Minibinder variants against the transcriptional regulator OhrR

Target, OhrR from Burkholderiales: MATSNAPPPSSLDHKLCFQLYATSLKMTQLYKPMLSALNLTYPQYLVMVVLWEQEGLGIKDLAERLQQDSGSITPLVKRLEAEGYLLRSRDPRDERNRVLTLTDSGRQLRHAIVSVDQTIVDNCAVIGKEFEAMMEGLRKLNVQLGS

Starting minibinder, 92 residues: GNADNPGVIDFYLDSYFQELSRTPAGRRAIRAAYRALRAGDLARAFEIILDALFDGDKDDEEDREGIRYWRRLFRNNANYRRIFAYHLRRYA

This is the structural model for those sequences.
């Protein structure tokens, strides 16, 4: 008689939600001291990443990119403006809206992030050739769970 | 939406308090808010922090909308109130 061929799904290694949770905590812990040395929090860093790719976004566009409500983003932007990294200007097409641009200091900050990026690359090197497949899987999962 | 997720609330509130703690004005606001919390007045503690986060831009429609959003969250979301108090205690 055939025995069961399916391993029980009791292992933490098989719990995707736990694996994502634990890995996310380790990633943010890795970022935190490096970003703190640059006077950034991780959510502020994400704001800067988006603006380094594309200036001229409004708060609503930025919030959409970060998958967050605009109200959660506004204090981050105000703090980054106070630090001198970005400017909020009125949108000439609709003066109720603000448009976000980088200052010279905000653009220069990208250069300081290079060492942060390198540290992440070094700590993720074990993934090797599987990195692109992992990112595609995460992207697909994120889209599906947001449906 | 995302504002109801305790993990999202925690993620952003930690950032706001971390930033406030980096300036003398922000640390003064945290201490004042903590005194209000200790006196049993969480609503006043919240308003002190909110004012510190949006100081100087009350005429800006974007800031006014942000202020209304935060007040709505605080009023309507027990997880937000609980996590706010947790972080205020941590950073005080």
């Amino acid at each position: 008689m055939a025995t069961s061929n399916a391993p029980p799904p009791s292992s933490l290694d098989h719990k995707l939600c736990f694996q994502l949770y634990a890995t996310s905590l380790k990633m943010t812990q890795l970022y935190k001291p490096m970003l703190s040395a640059l006077n950034l929090t991780y959510p502020q860093y994400l704001v800067m990443v988006v603006l380094w790719e594309q200036e001229g976004l409004g708060i609503k566009d930025l919030a959409e990119r970060l998958q967050q409500d605009s109200g959660s983003i506004t204090p981050l932007v105000k703090r980054l403006e106070a630090e001198g990294y970005l400017l909020r200007s009125r949108d000439p097409r609709d003066e109720r809206n603000r448009v976000l641009t980088l200052t010279d200091s905000g653009r220069q900050l990208r250069h300081a992030i290079v060492s942060v990026d390198q540290t992440i690359v070094d700590n993720c090197a074990v993934i090797g050739k599987e990195f692109e497949a992992m990112m595609e899987g995460l992207r697909k999962l994120n889209v599906q769970l947001g449906s | 939406g995302n504002a109801d997720n305790p993990g999202v609330i925690d993620f952003y509130l930690d950032s706001y308090f971390q930033e406030l703690s980096r300036t003398p004005a922000g640390r003064r606001a945290i201490r004042a808010a903590y005194r209000a919390l200790r006196a049993g007045d969480l609503a006043r503690a919240f308003e002190i922090i909110l004012d510190a986060l949006f100081d100087g831009d009350k005429d800006d429609e974007e800031d006014r909308e942000g202020i209304r959003y935060w007040r709505r969250l605080f009023r309507n979301n027990a997880n937000y109130r609980r996590i706010f108090a947790y972080h205020l205690r941590r950073y005080a």

The site on OhrR centred on two stretches, Asn39 to Gln44 and Gln67 to Arg79, with Lys32, Arg88 and Arg98 adding positive charges. The binder met it mainly with helix 1, the end of helix 3, the following loop and helix 4. All structures and binding effects here were computed rather than measured, and may be mistaken. Each variant was made from, and compared with, the current lead, which at first was the starting design.

1. Tyr12→Thr replaced a helix 1 ring that lay against the target's Pro43, Gln68, Ser72 and Leu76. Predicted affinity was lower. Threonine only grazed Gln68 and Ser72, and binder Trp70 lost its contact with target Pro75. The short side chain probably could not fill the space between the two stretches of the site.

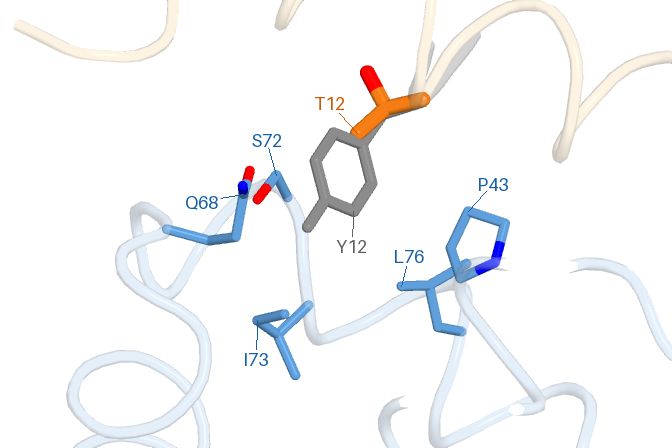
Tyr12→Thr, with the old side chain in gray, the new one in orange, and target Pro43, Gln68, Ser72, Ile73 and Leu76 in blue. Each close-up shows one of several predicted models, with close polar atoms joined by dashes; the discussion ignores those that don't recur across predictions.

2. Asp63→Asn neutralized a helix 4 residue that formed salt bridges with target Lys78 and Arg88. Predicted binding was essentially unchanged. Asn63 merely brushed target Thr74, but binder Asp55 now paired with Lys78, and binder Arg22 with target Glu83. These new salt bridges may have offset the loss.

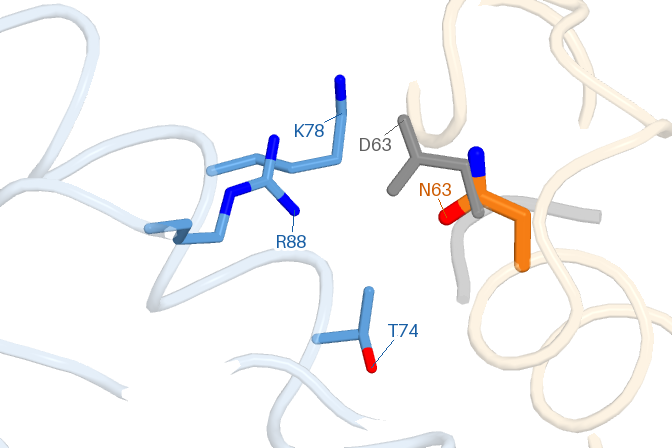
Asp63→Asn beside target Thr74, Lys78 and Arg88.

3. Tyr12→Arg put a long, charged side chain where the ring had met target Pro43, Gln68, Ser72 and Leu76. The variant was far inferior by the score. No reliable bound arrangement emerged, so its contacts could not be read. A partly nonpolar recess would plausibly be a costly place to bury a charge.

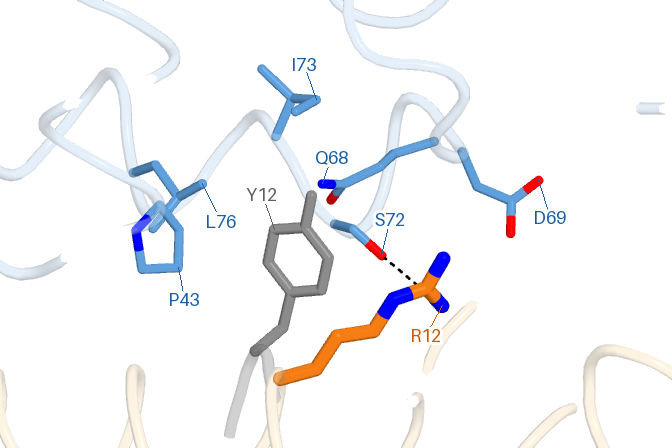
Tyr12→Arg among target Pro43, Gln68, Ser72 and Leu76.

4. Leu53→Arg changed a helix 3 residue that had only a glancing contact with target Lys78. This was predicted to diminish binding greatly, and the binder could not be placed with confidence. The old contact did not explain so large an effect. Arginine may have been repelled by target Lys78 and Arg79, or may have disturbed the binder's own packing.

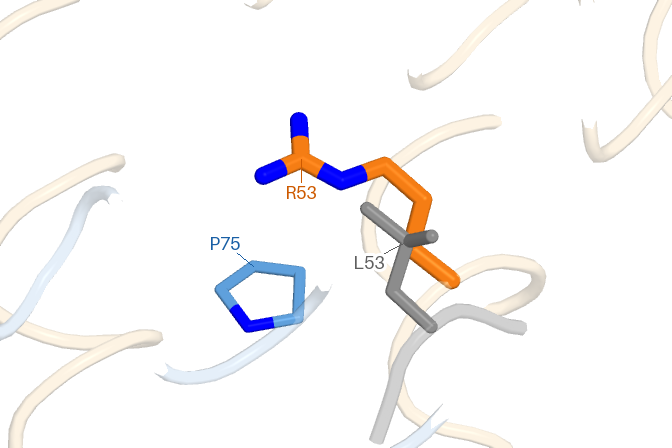
Leu53→Arg near target Pro75.

5. Tyr16→Val removed a helix 1 side chain that hydrogen-bonded to the backbone of target Ser72 and rested on Pro75 and Leu76. The variant was predicted to bind more weakly. Valine made no lasting contact with the target, which suggested that nonpolar character was not enough here without the reach of the ring.

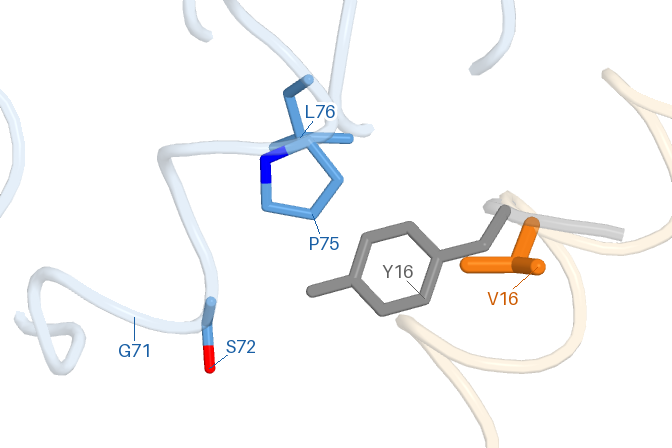
Tyr16→Val with target Gly71, Ser72, Pro75 and Leu76.

6. Ser15→Asp altered a small helix 1 residue that hydrogen-bonded to target Thr41 and sat against both it and Pro43. Predicted binding was reduced. Aspartate kept those contacts, and binder Arg22 gained a salt bridge to target Glu83, so the contacts alone did not account for the result. Extra bulk and a partly buried charge in a close fit were possible causes.

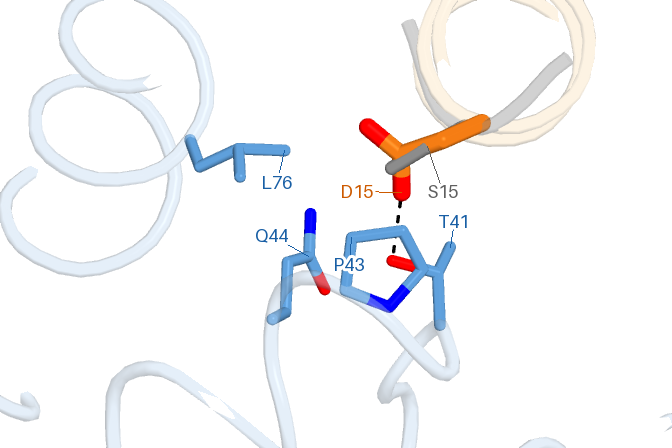
Ser15→Asp facing target Thr41, Pro43, Gln44 and Leu76.

7. Arg90→Glu reversed a positive charge in helix 5 that lay near the similarly charged target Lys32. Predicted affinity stayed about level. The repulsion was gone, but Glu90 found no steady partner on the target. This position was probably too peripheral for its charge to matter much.

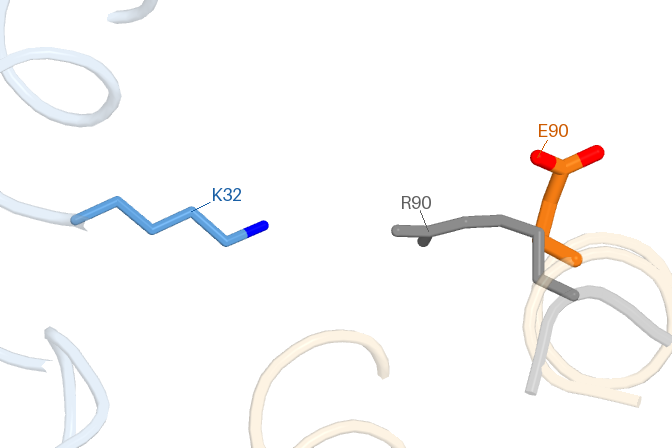
Arg90→Glu and target Lys32.

8. Ser15→Leu exchanged the serine that touched target Thr41 and Pro43 for a bulky nonpolar residue. Predicted affinity was much lower, and no dependable complex was obtained. Leucine could not supply the side-chain hydrogen bond to Thr41 and probably crowded the surface. Together with the aspartate result, this pointed to room for only a small residue.

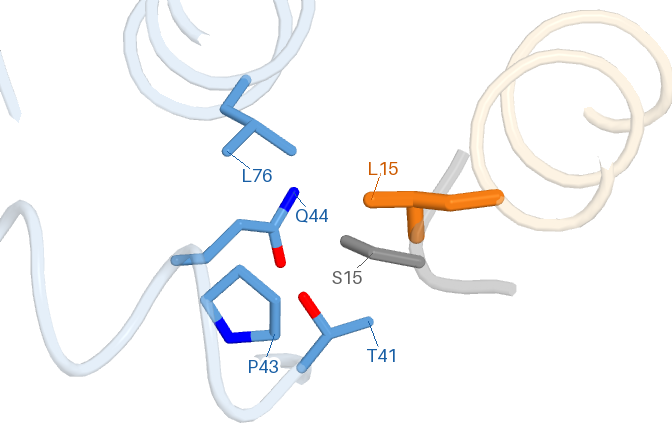
Ser15→Leu facing target Thr41, Pro43, Gln44 and Leu76.

9. Tyr69→Phe took the hydroxyl off a helix 4 ring that hydrogen-bonded to the target's Asp69 and lay on that residue and Gly71. The variant was predicted to bind more tightly and became the current lead. Phenylalanine kept the packing without the hydrogen bond. Elsewhere, binder Asn2 lost its bond to the target's Gln67 backbone, and binder Trp70 left target Pro75. The ring seemed to be the useful part, though these contacts did not explain the gain.

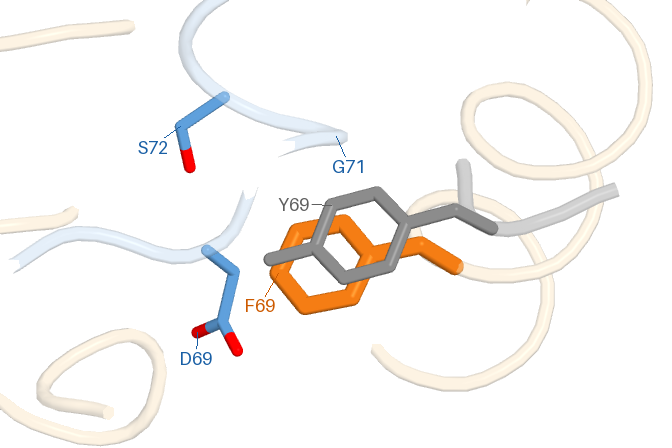
Tyr69→Phe beside target Asp69, Gly71 and Ser72.

10. Arg22→Thr/Glu62→Gln changed two separate positions. In helix 1, Arg22 touched target Asn39 and bonded to its backbone, while in helix 4, Glu62 leaned on target Ile59 and Arg98. Predicted binding hardly moved. Thr22 had no persistent target contact, Gln62 kept the old packing, and binder Asn2 regained its bond to target Gln67. Neither charge appeared essential, although opposing effects could have cancelled.

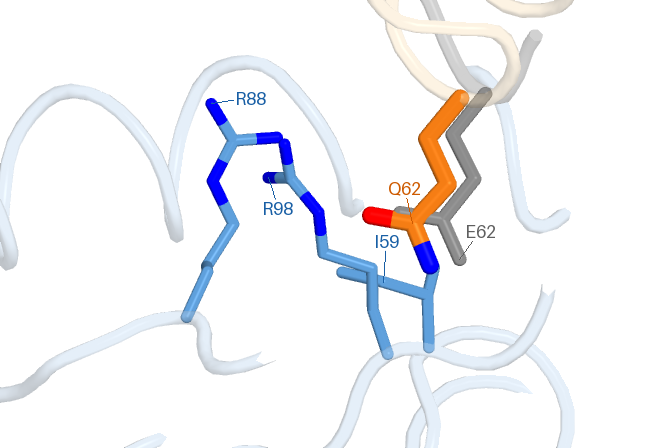
Glu62→Gln with target Ile59, Arg88 and Arg98.

11. Trp70→Leu replaced a large helix 4 side chain that, in the current lead, bonded to the backbone of target Gly71 and pressed against Gly71 and Ser72. The replacement was predicted to boost binding greatly and was carried forward. Leucine settled on target Pro75. Binder Tyr12 gained a hydrogen bond to target Gln68, and binder Asp57 a salt bridge to target Lys78, while binder Asp63 stopped packing against that lysine. The smaller aliphatic group probably fitted the proline ring better and let the surrounding interface adjust.

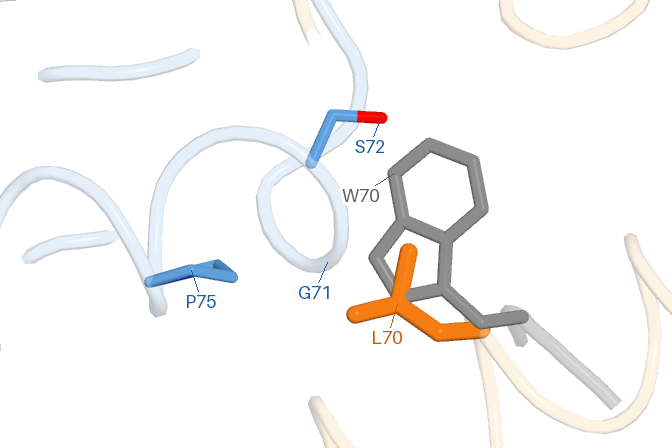
Trp70→Leu next to target Gly71, Ser72 and Pro75.

12. Ala52→Val enlarged a helix 3 residue that only skimmed target Arg79. The variant was comparable to the current lead by the score and was not kept. Val52 bonded to Arg79 through its backbone, which needed no particular side chain. Binder Asp63 regained its packing on target Lys78, but binder Gly1 and Asp57 lost their links to target Asp69 and Lys78, respectively. The added methyl groups apparently contributed little.

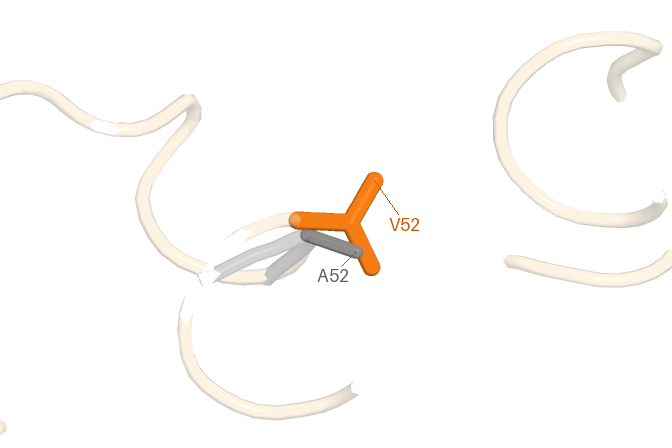
Ala52→Val, with no target residue near enough to be drawn.

13. Phe69→Asn swapped the ring lying on target Asp69 and Gly71 for a small amide. Predicted binding was sharply reduced. Asparagine still touched Gly71 and bonded to target Ser70, but binder Gly1 and Ala3 lost their backbone bonds to target Asp69, and binder Tyr12 its bond to target Gln68. Gains elsewhere, including a salt bridge from binder Glu19 to target Arg79, did not compensate. A broad ring was probably needed to cover this patch and steady the nearby contacts.

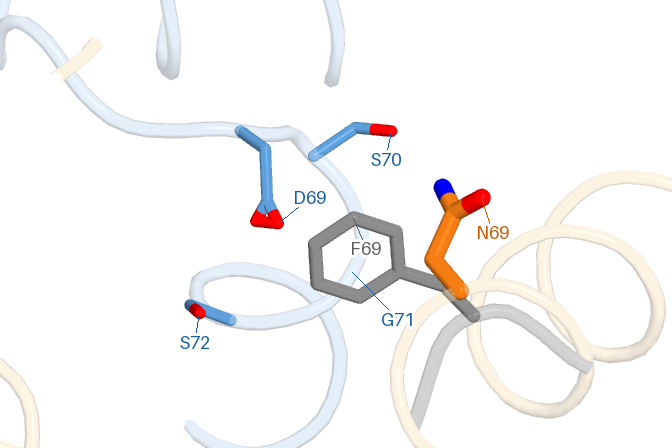
Phe69→Asn beside target Asp69, Ser70, Gly71 and Ser72.

14. Glu19→Met/Arg22→Phe made two charged helix 1 positions nonpolar. Glu19 had bonded to target Gln44 and touched Arg79, but lay near the like charge of Glu83. Arg22 had bonded to target Asn39 and formed a salt bridge with Glu83. Predicted affinity was higher, and this variant became the current lead. Met19 nestled against target Gln44, Leu76 and Arg79, and Phe22 covered target Asn39, Leu40 and Thr41. Binder Gln18 gained a bond to target Ser36, while binder Tyr12 lost touch with target Pro43. Wider nonpolar packing and relief of repulsion were plausible reasons, but neither replacement was tested alone.

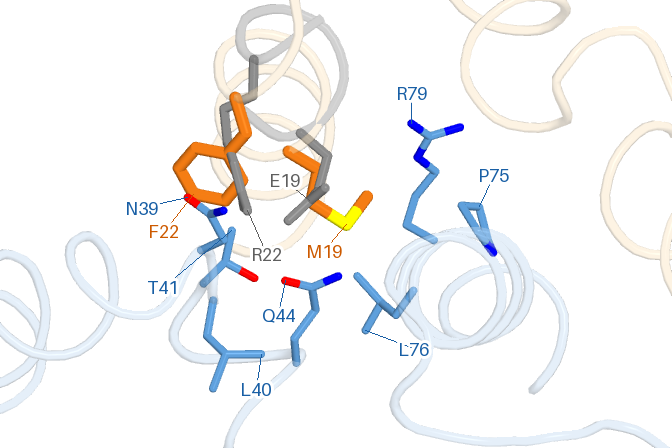
Glu19→Met/Arg22→Phe with target Asn39, Leu40, Thr41, Gln44, Leu76 and Arg79.

15. Gln18→Glu/Phe69→Tyr added a charge in helix 1 and restored the hydroxyl in helix 4. Gln18 had bonded to target Ser36 and touched Thr41, and Phe69 had rested on target Asp69 and Gly71. There was no appreciable change in predicted binding. Both positions kept their contacts, with Glu18 adding a salt bridge to target Lys32 and Tyr69 a hydrogen bond to target Asp69, which lost its bond to the binder's Ala3 backbone. The new polar contacts may have only repaid the cost of displacing water.

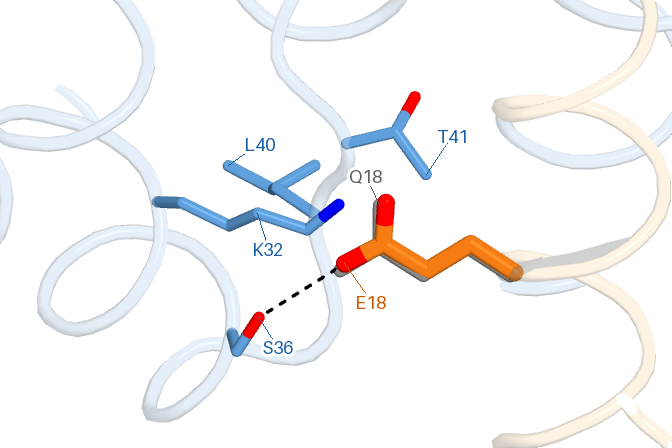
Gln18→Glu, from the paired replacement, with target Lys32, Ser36, Leu40 and Thr41.

16. Gln18→Glu alone changed the residue that contacted target Ser36 and Thr41, leaving binder Phe69 in place. Predicted affinity was again about the same. Glutamate kept those contacts and paired with target Lys32, a bridge probably too exposed to add much. Comparison with the previous variant also suggested that the hydroxyl at binder position 69 mattered little in this background.

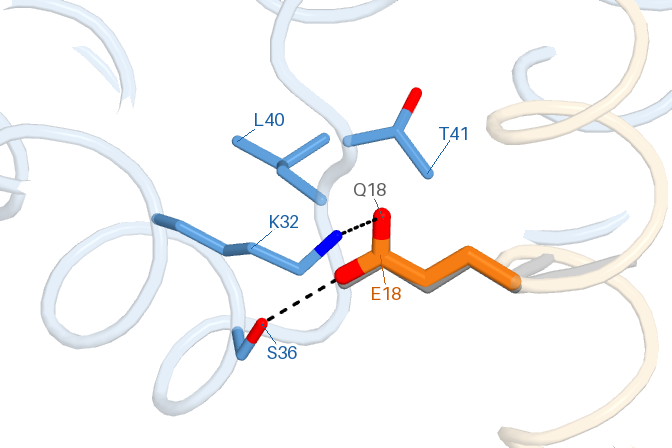
Gln18→Glu alone, with target Lys32, Ser36, Leu40 and Thr41.

17. Asn2→Pro altered the binder's N-terminal loop, where Asn2 bonded to the backbone of target Gln67 and, through its own backbone, to target Asp69. The variant was neither superior nor inferior by the score. Proline gave up those bonds and leaned on target Gln68, while binder Tyr12 traded its bond to Gln68 for contact with target Pro43. This probably flexible end seemed to tolerate either arrangement.

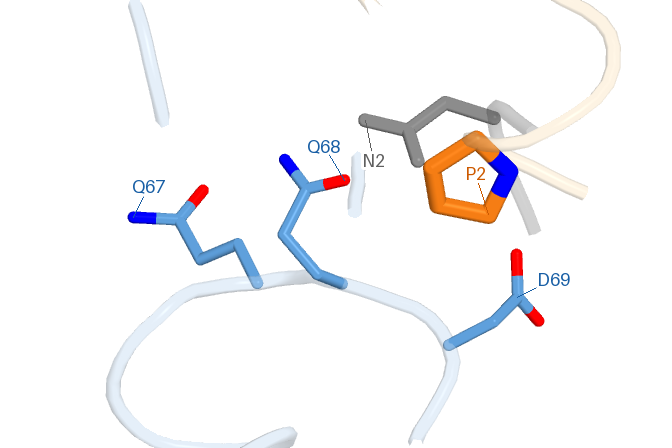
Asn2→Pro near target Gln67, Gln68 and Asp69.

The best design overall was variant 14, which carried Glu19→Met/Arg22→Phe/Tyr69→Phe/Trp70→Leu. It was predicted to bind far more tightly than the starting design, and its interface was modelled with confidence.

Final sequence: GNADNPGVIDFYLDSYFQMLSFTPAGRRAIRAAYRALRAGDLARAFEIILDALFDGDKDDEEDREGIRFLRRLFRNNANYRRIFAYHLRRYA

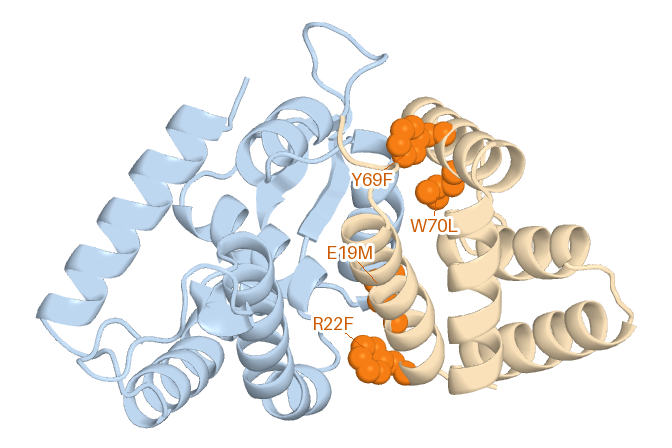
The whole final complex, with the target in pale blue, the binder in pale orange and the side chains that differ from the start as orange spheres.

The predictions favored a binder that covered the target's Gly71 to Leu76 surface with well-fitted rings and nonpolar groups. That meant tyrosines at binder positions 12 and 16, an aromatic ring at 69, with phenylalanine at least as good as tyrosine, and leucine rather than tryptophan at 70, against target Pro75. They also favored a small serine at 15, facing target Thr41 and Pro43, and the pair Met19 and Phe22, which extended the packing of helix 1. Binder Phe11 and Phe54 lay in the interface too, but were never varied.

The replacements to avoid, by these predictions, were short side chains at binder positions 12, 16 or 69, arginine at 12 or 53, and bulk or negative charge at 15. Acidic binder residues from Asp55 to Asp63 complemented target Lys78, Arg79, Arg88 and Arg98, yet changing a single charge at binder position 18, 63 or 90 left predicted binding about the same. Fit at the centre of the site appeared to count for more than extra polar contacts at its rim.